The target, a plasmid stabilization protein from Verrucomicrobiae: MTYEFHPAAEQEYADAAHWYEDQVEGLGGRFAAAIGQAVMSILKEPGRFQHLGDGLRVFRLNRWPYKLYYGYDQGGSHIRIVCVMHQKRQPEYWMERLRR

The starting nanobody: QVQLQESGGGLVQAGGSLRLSCAASGRTLILQAMGWFRQAPGKEREFVATINLGDGSTYYTDSVKGRFTISRDNAKNTVYLQMNSLKPDDTAVYYCAAMLTAGVGPDYPENYEYWGQGTQVTVSS

Predicted complex (target, then binder):
């Protein structure tokens, strides 16, 4: 099982991690660890989390106000993280990322 | 976001040692693991070793266990590969690579987001 971040999702991840680190030393590292654990959970059971249609799924982080949106074709071997989104935002701004 | 720079490659006789370094720069907070791959002429890129930057745990391919040691200096955003008891079969370009998540298939190069340019290691008989 392999994975990748859409370039914009990587930017969102990096921005959030550095924002948390600026607030409290070490907090950005803890956020990054939580993202890593979320991706591990997705790779282990990619079909377990809420399906939104057309292979798009969402993972909601515990204890962090973020969601991971990812693409997974049933029976596939590759995961594409399309958005690292703050829970208060609405998803429409990243829908174009679903096209390659 | 992140740049990786290898150093420490060179020519060494069989049985000798080299220490490779890989320095990460840029937005390095997102890196959770770093490792080494190698590619000999005409062959596919091969996993060598990886280290988790959080807990320090390591993973090695079987052919280098007991001879190679990966280590880290998080304060310098640098990882090292100490290569002992080198054999002619270890001759390759060694690439540093970094992952945005830890604990995913570390032996799959597709899981590494960032790559260095490579450093040549040549082991003469």
């Amino acid at each position: 099982m392999t994975y990748e971040f859409h370039p914009a999702a990587e930017q969102e991840y990096a921005d959030a991690a550095h924002w948390y680190e600026d607030q409290v030393e070490g907090l950005g590292g803890r956020f990054a660890a939580a993202i890593g654990q979320a991706v591990m959970s997705i790779l282990k059971e990619p079909g377990r989390f809420q399906h939104l249609g057309d292979g798009l799924r969402v993972f909601r982080l515990n204890r962090w106000p973020y969601k991971l949106y990812y693409g997974y074709d049933q029976g596939g071997s590759h995961i594409r993280i399309v958005c690292v989104m703050h829970q208060k935002r609405q998803p429409e701004y990243w829908m174009e990322r679903l096209r390659r | 976001q992140v740049q990786l720079q290898e150093s420490g490659g060179g020519l060494v006789q069989a049985g000798g040692s080299l220490r490779l370094s890989c320095a990460a720069s840029g937005r390095t907070l997102i890196l959770q693991a770093m490792g080494w791959f190698r590619q000999a002429p005409g062959k596919e890129r091969e996993f060598v070793a990886t280290i988790n930057l959080g807990d320090g745990s390591t993973y090695y391919t079987d052919s280098v266990k007991g001879r190679f040691t990966i280590s880290r200096d998080n304060a310098k955003n640098t990882v090292y590969l100490q290569m002992n008891s080198l054999k002619p079969d270890d001759t390759a370009v060694y690439y540093c690579a970094a992952m945005l998540t830890a604990g995913v298939g570390p032996d799959y190069p597709e899981n590494y987001e960032y790559w260095g340019q490579g450093t040549q290691v040549t082991v003469s008989s």

The site combined the target's opening strand (T2, Y3, F5) with two helical stretches, E10 to E21 and G28 to L43. The binder's CDR1 lay mainly against the first stretch, while CDR3 spanned the strand, E10 and the second. Residues are numbered sequentially along each chain, not by an antibody scheme. All structures and binding effects here were computed, not measured.

For the T101K variant, we'd expect far weaker binding than for the parent sequence, the best design so far. In CDR3, T101 had hydrogen-bonded to the target's Y3 and rested against G36 and V39. With lysine, the model found no reliable placement, perhaps because this largely nonpolar groove suits a charge poorly.

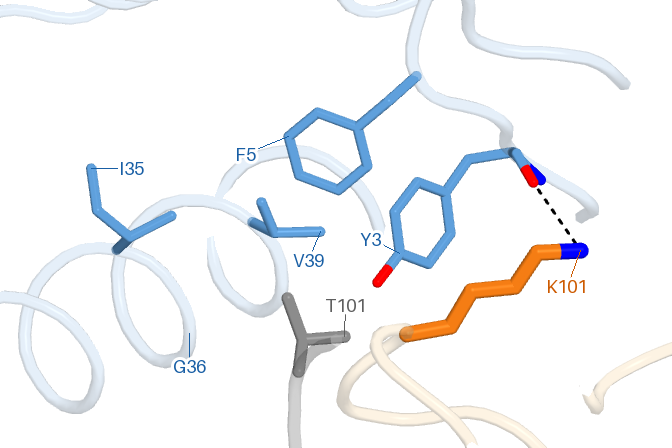
T101K near target Y3, F5 and V39, with the old side chain gray, the new one orange and target residues blue. Here and below, any dashes link polar atoms that lie close in one sampled model; the discussion ignores those that don't recur across predictions.

The binder was next altered by G103P/V104D, and its predicted grip loosened greatly. G103 had grazed the target's M40, and V104 had leaned on L43. The variant's position was uncertain, and either a stiffened loop or a charge beside greasy residues could be responsible.

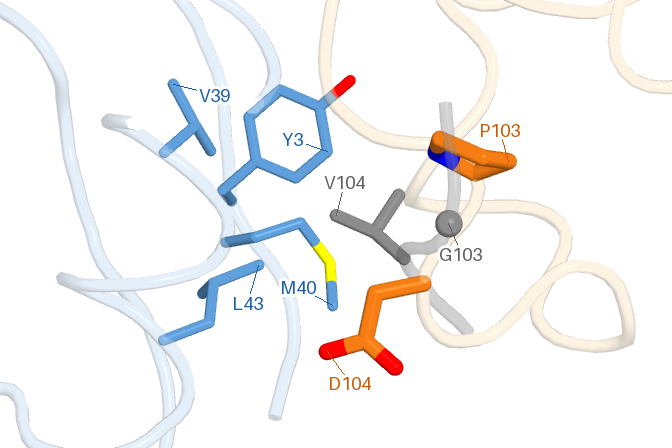
G103P/V104D laid onto the parent's pose, near target M40 and L43.

Per the model, L100M/Y114H moved binding neither up nor down. Methionine kept leucine's contacts with the target's F5 and E10, and histidine preserved tyrosine's hydrogen bond to E10. These similar roles may explain the tie, and the parent stayed.

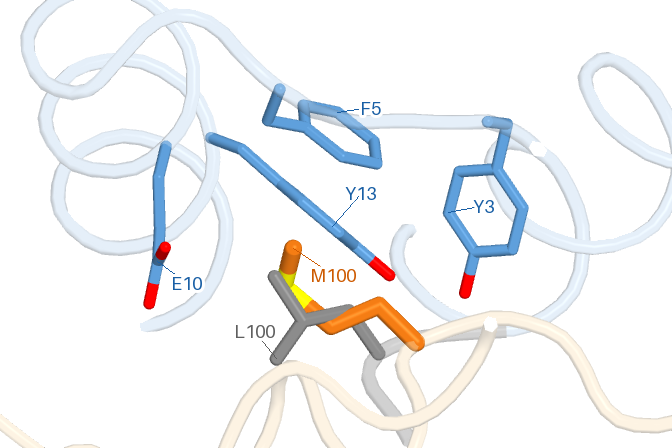
L100M among target Y3, F5, E10 and Y13.

With V104D/Y108E, we'd expect much weaker binding. The original side chains had touched the target's L43 and T2, and the variant could not be placed with confidence. Both V104D variants fared badly, but neither isolated that mutation.

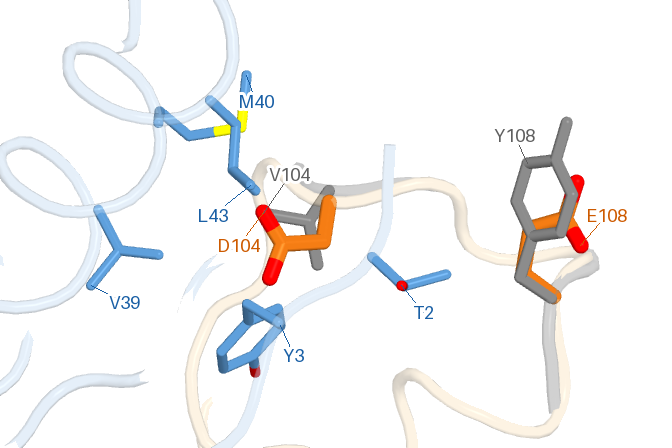
V104D/Y108E laid onto the parent's pose, near target T2 and L43.

The R27L mutation in CDR1 loosened the predicted grip. Arginine had lain along the target's A14, D15 and H18, forming a salt bridge with D15. Leucine cannot pair with an acid, a likely reason why no dependable pose emerged.

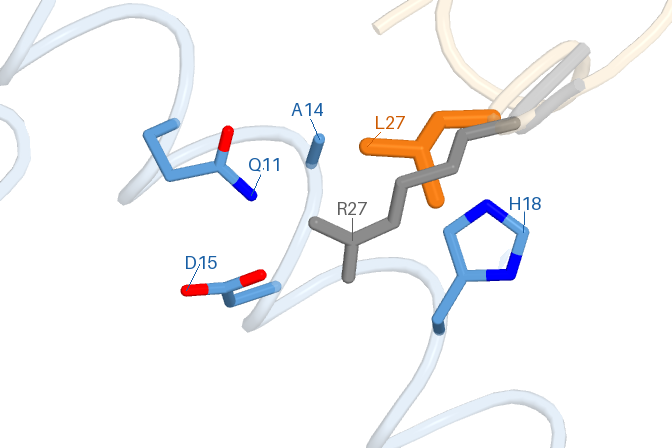
R27L beside target A14, D15 and H18.

Modelled binding rose after V104Y/E113R. Valine had reached only the target's L43, whereas tyrosine also covered M1 and M40. At 113, a glutamate uncomfortably close to the target's E10 gave way to an arginine that formed a salt bridge with it. Either mutation could have helped, and the pair became the parent sequence.

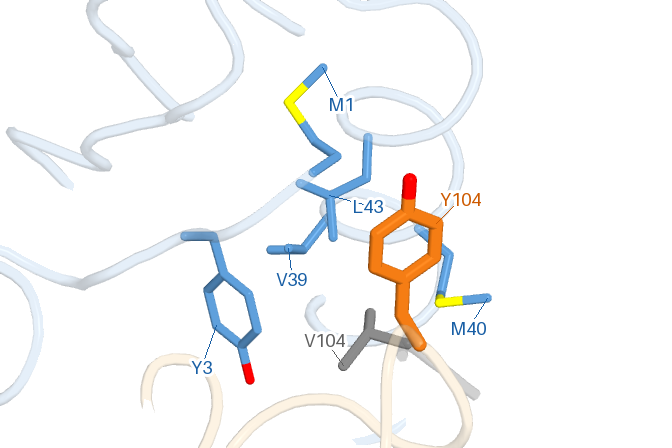
V104Y near target M1, M40 and L43.

For R27L/N111G, we'd expect binding far below the new parent's. The mutations removed the partner of the target's D15 and an asparagine that had hydrogen-bonded to the backbone of Y3. The resulting pose was unreliable, and N111G's share of the loss is unknown.

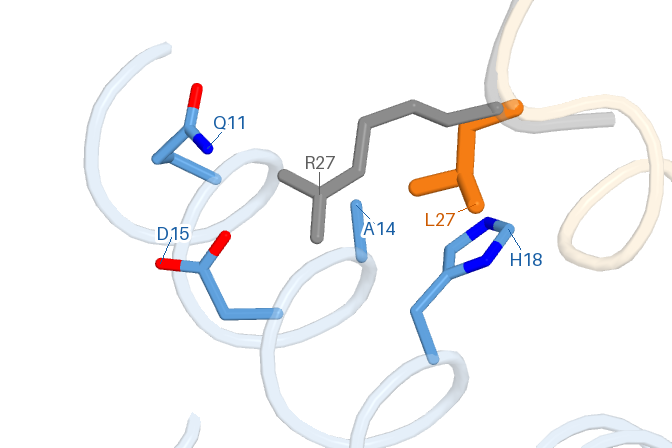
R27L laid onto the parent's pose, beside target D15 and H18.

T101F left the predicted grip about as it was. Phenylalanine gave up threonine's side-chain hydrogen bond to the target's Y3 but spread to F5, Y13, I35 and G36. The groove apparently had room for nonpolar bulk without rewarding it, and the parent kept threonine.

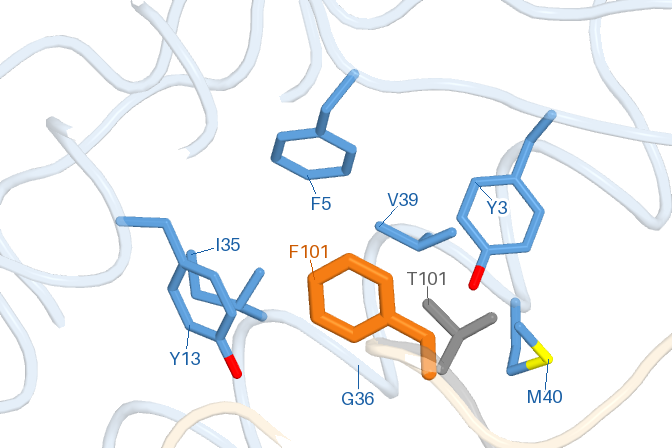
T101F among target Y3, F5, Y13, I35 and V39.

Per the model, Y104F left binding level. Phenylalanine covered the target's M1, M40 and L43 just as tyrosine had, suggesting that the hydroxyl added little. Tyrosine stayed.

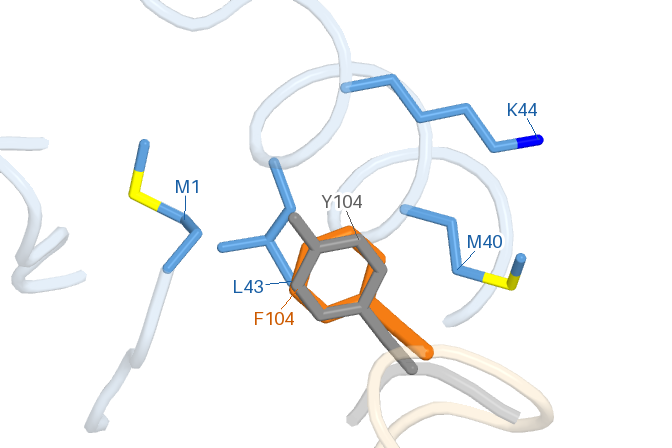
Y104F against target M1, M40 and L43.

For R113Y, we'd expect much weaker binding. Tyrosine hydrogen-bonded to the target's E10 and the backbone of F5, but the salt bridge was gone, as was the binder's hydrogen bond from N111 to the target's Y3 backbone. The neutral bonds seemingly could not make up for these losses.

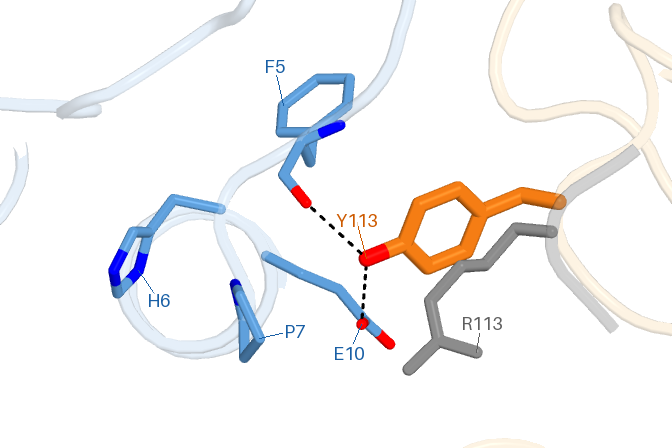
R113Y beside target F5 and E10.

The binder was then altered by T101G, which tightened its predicted grip. Glycine surrendered threonine's hydrogen bonds to the target's Y3 and only brushed the groove. However, the binder's neighboring A102 gained a backbone hydrogen bond to Y3 and contact with V39. Glycine's flexibility may have let the loop settle differently, and it was carried forward.

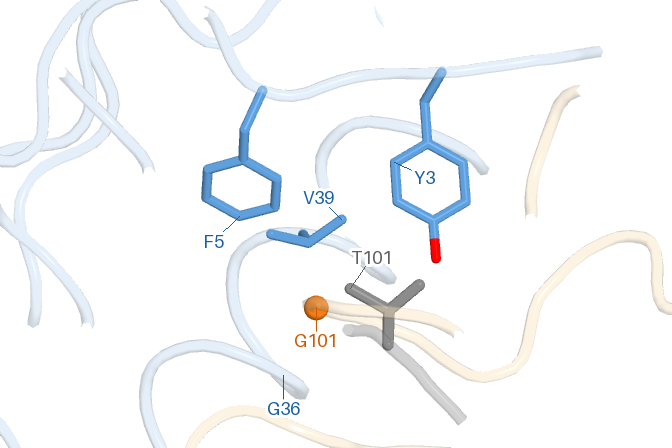
T101G near target Y3, F5, G36 and V39.

Computed binding went up with M99Q. Methionine had scarcely reached the target's Y3, whereas glutamine sat against it and formed a hydrogen bond, a plausible use for an amide beside tyrosine. The backbone of the binder's L100 also switched its hydrogen bond from Y3 to the target's Y13. Q99 joined the parent sequence.

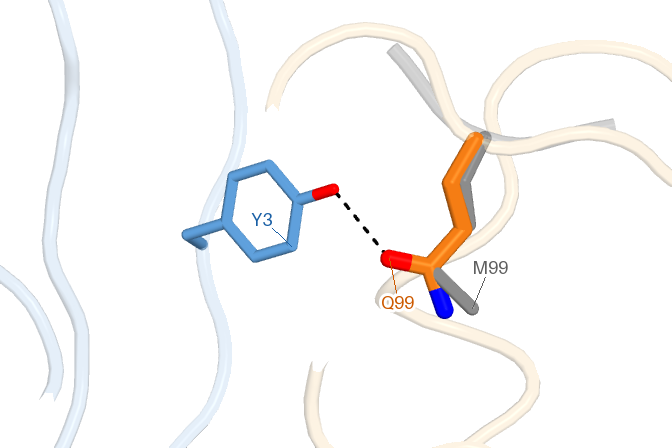
M99Q beside target Y3.

For G101I/N111Y, we'd expect weaker binding than the parent's. Isoleucine filled the groove from the target's Y3 to M40, while tyrosine traded asparagine's hydrogen bond to the Y3 backbone for one to that of M1. The binder's Q99 and L100 also lost hydrogen bonds. The pair alone could not show which mutation was costly.

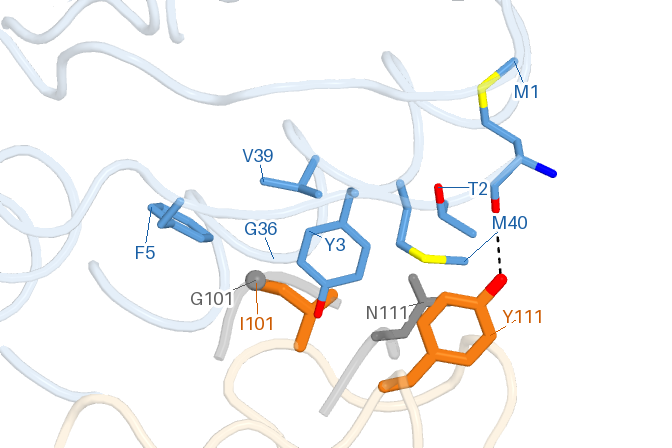
G101I/N111Y near target M1, T2, Y3, V39 and M40.

Y104E kept the predicted grip roughly unchanged. Glutamate retained contact with the target's L43 but lost M1 and M40, and hydrogen bonds shifted elsewhere. The contacts don't readily explain the tie, which suggests that this position neither required a ring nor excluded every acid. Tyrosine remained.

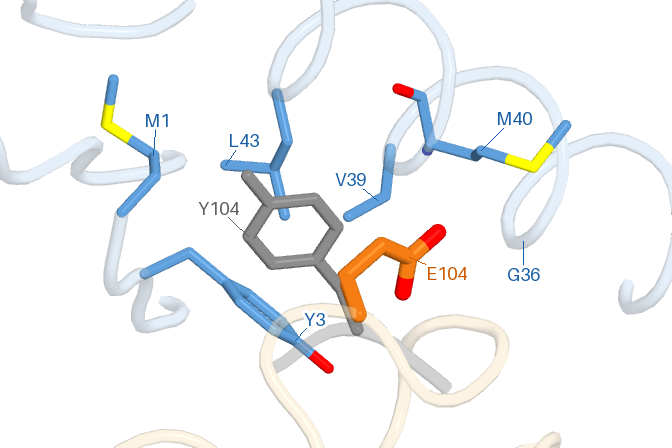
Y104E near target M1, M40 and L43.

Per the model, L100N made little difference to binding. Asparagine still touched the target's F5 and kept the backbone hydrogen bond to Y13. A new hydrogen bond to E10 perhaps offset reduced nonpolar contact and the loss of binder Q99's bond to the target's Y3. Leucine was retained.

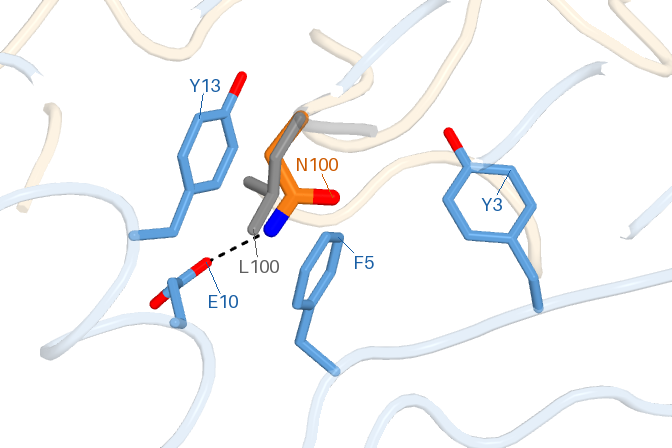
L100N among target F5, E10 and Y13.

With G101N, we'd expect far weaker binding. Where glycine had skimmed the groove, asparagine pressed against the target's Y3, V39 and M40, and the binder's A102 lost its hold on Y3 and V39. Since phenylalanine had been tolerated earlier, an amide in nonpolar surroundings seems a likelier problem than size alone.

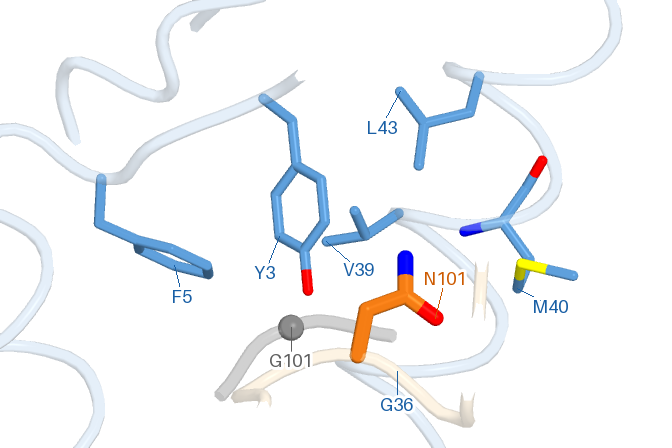
G101N near target Y3, V39 and M40.

In CDR1, L29Q loosened the predicted grip. Leucine had nestled among the target's A17, H18, E21 and G28, but glutamine touched only A17. This spot between the helices probably prefers a nonpolar side chain.

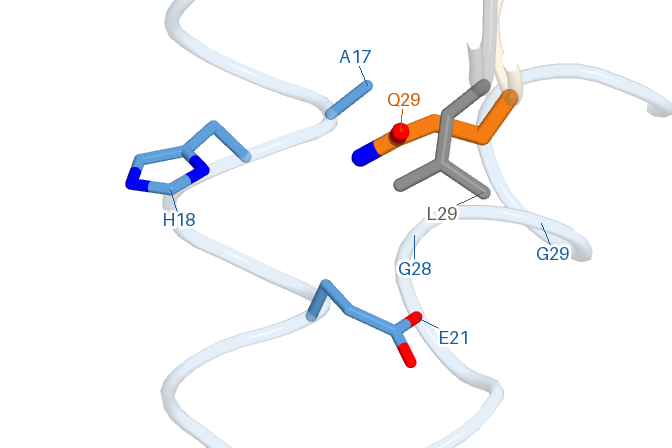
L29Q near target A17, H18, E21 and G28.

Modelled binding fell sharply after N111Y alone. Tyrosine again hydrogen-bonded to the target's M1 backbone in place of Y3's, and the binder's Q99 and L100 lost their bonds to Y3 and Y13. The larger ring may have disturbed the loop's fit along the strand. This mutation could therefore account for the G101I/N111Y loss without any harm from isoleucine.

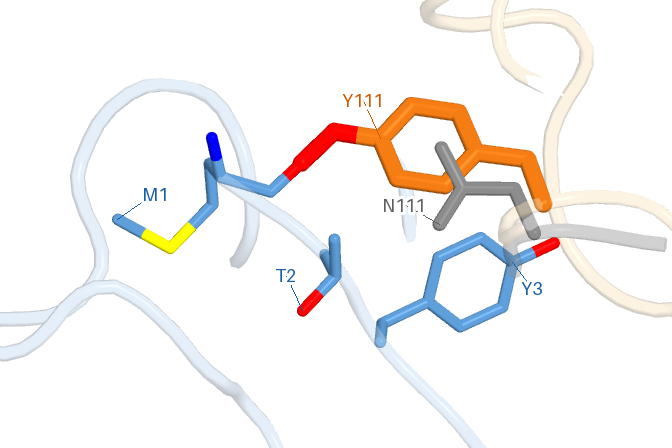
N111Y beside target M1, T2 and Y3.

The best design overall carried M99Q/T101G/V104Y/E113R, with a confidently modelled interface and far stronger predicted binding than the start.

Its sequence: QVQLQESGGGLVQAGGSLRLSCAASGRTLILQAMGWFRQAPGKEREFVATINLGDGSTYYTDSVKGRFTISRDNAKNTVYLQMNSLKPDDTAVYYCAAQLGAGYGPDYPENYRYWGQGTQVTVSS

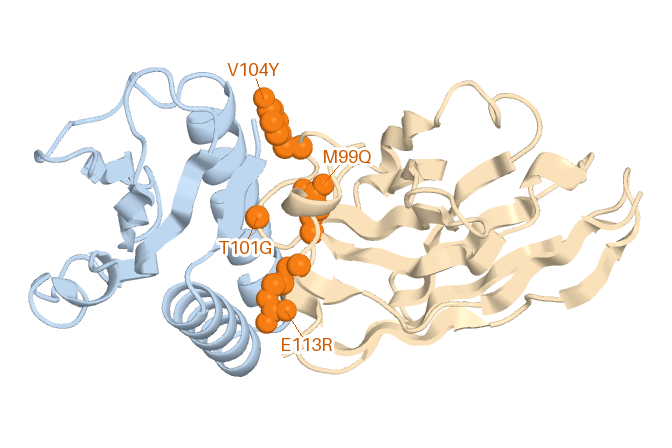
The final complex, with the target pale blue, the binder pale orange and the side chains that differ from the start as orange spheres.

The predictions favor a binder that answers the target's acids with positive charges, R27 for D15 and R113 for E10, and sets a nonpolar L29 against the target's A17, H18 and G28. Along the target's opening strand, they favor the amides Q99 and N111, which hydrogen-bonded to Y3. At binder position 101, glycine did best, apparently by helping A102 reach the target's Y3 and V39.

Binder positions 100 and 104 looked more forgiving: asparagine matched leucine at the first, and phenylalanine or glutamate matched tyrosine at the second. The predictions argue against lysine or asparagine at 101, leucine at 27, glutamine at 29 and tyrosine at 111 or 113, and the pairs containing V104D also call for caution. Extra contact alone did not ensure stronger predicted binding, so each side chain is best judged together with its effect on the surrounding loop.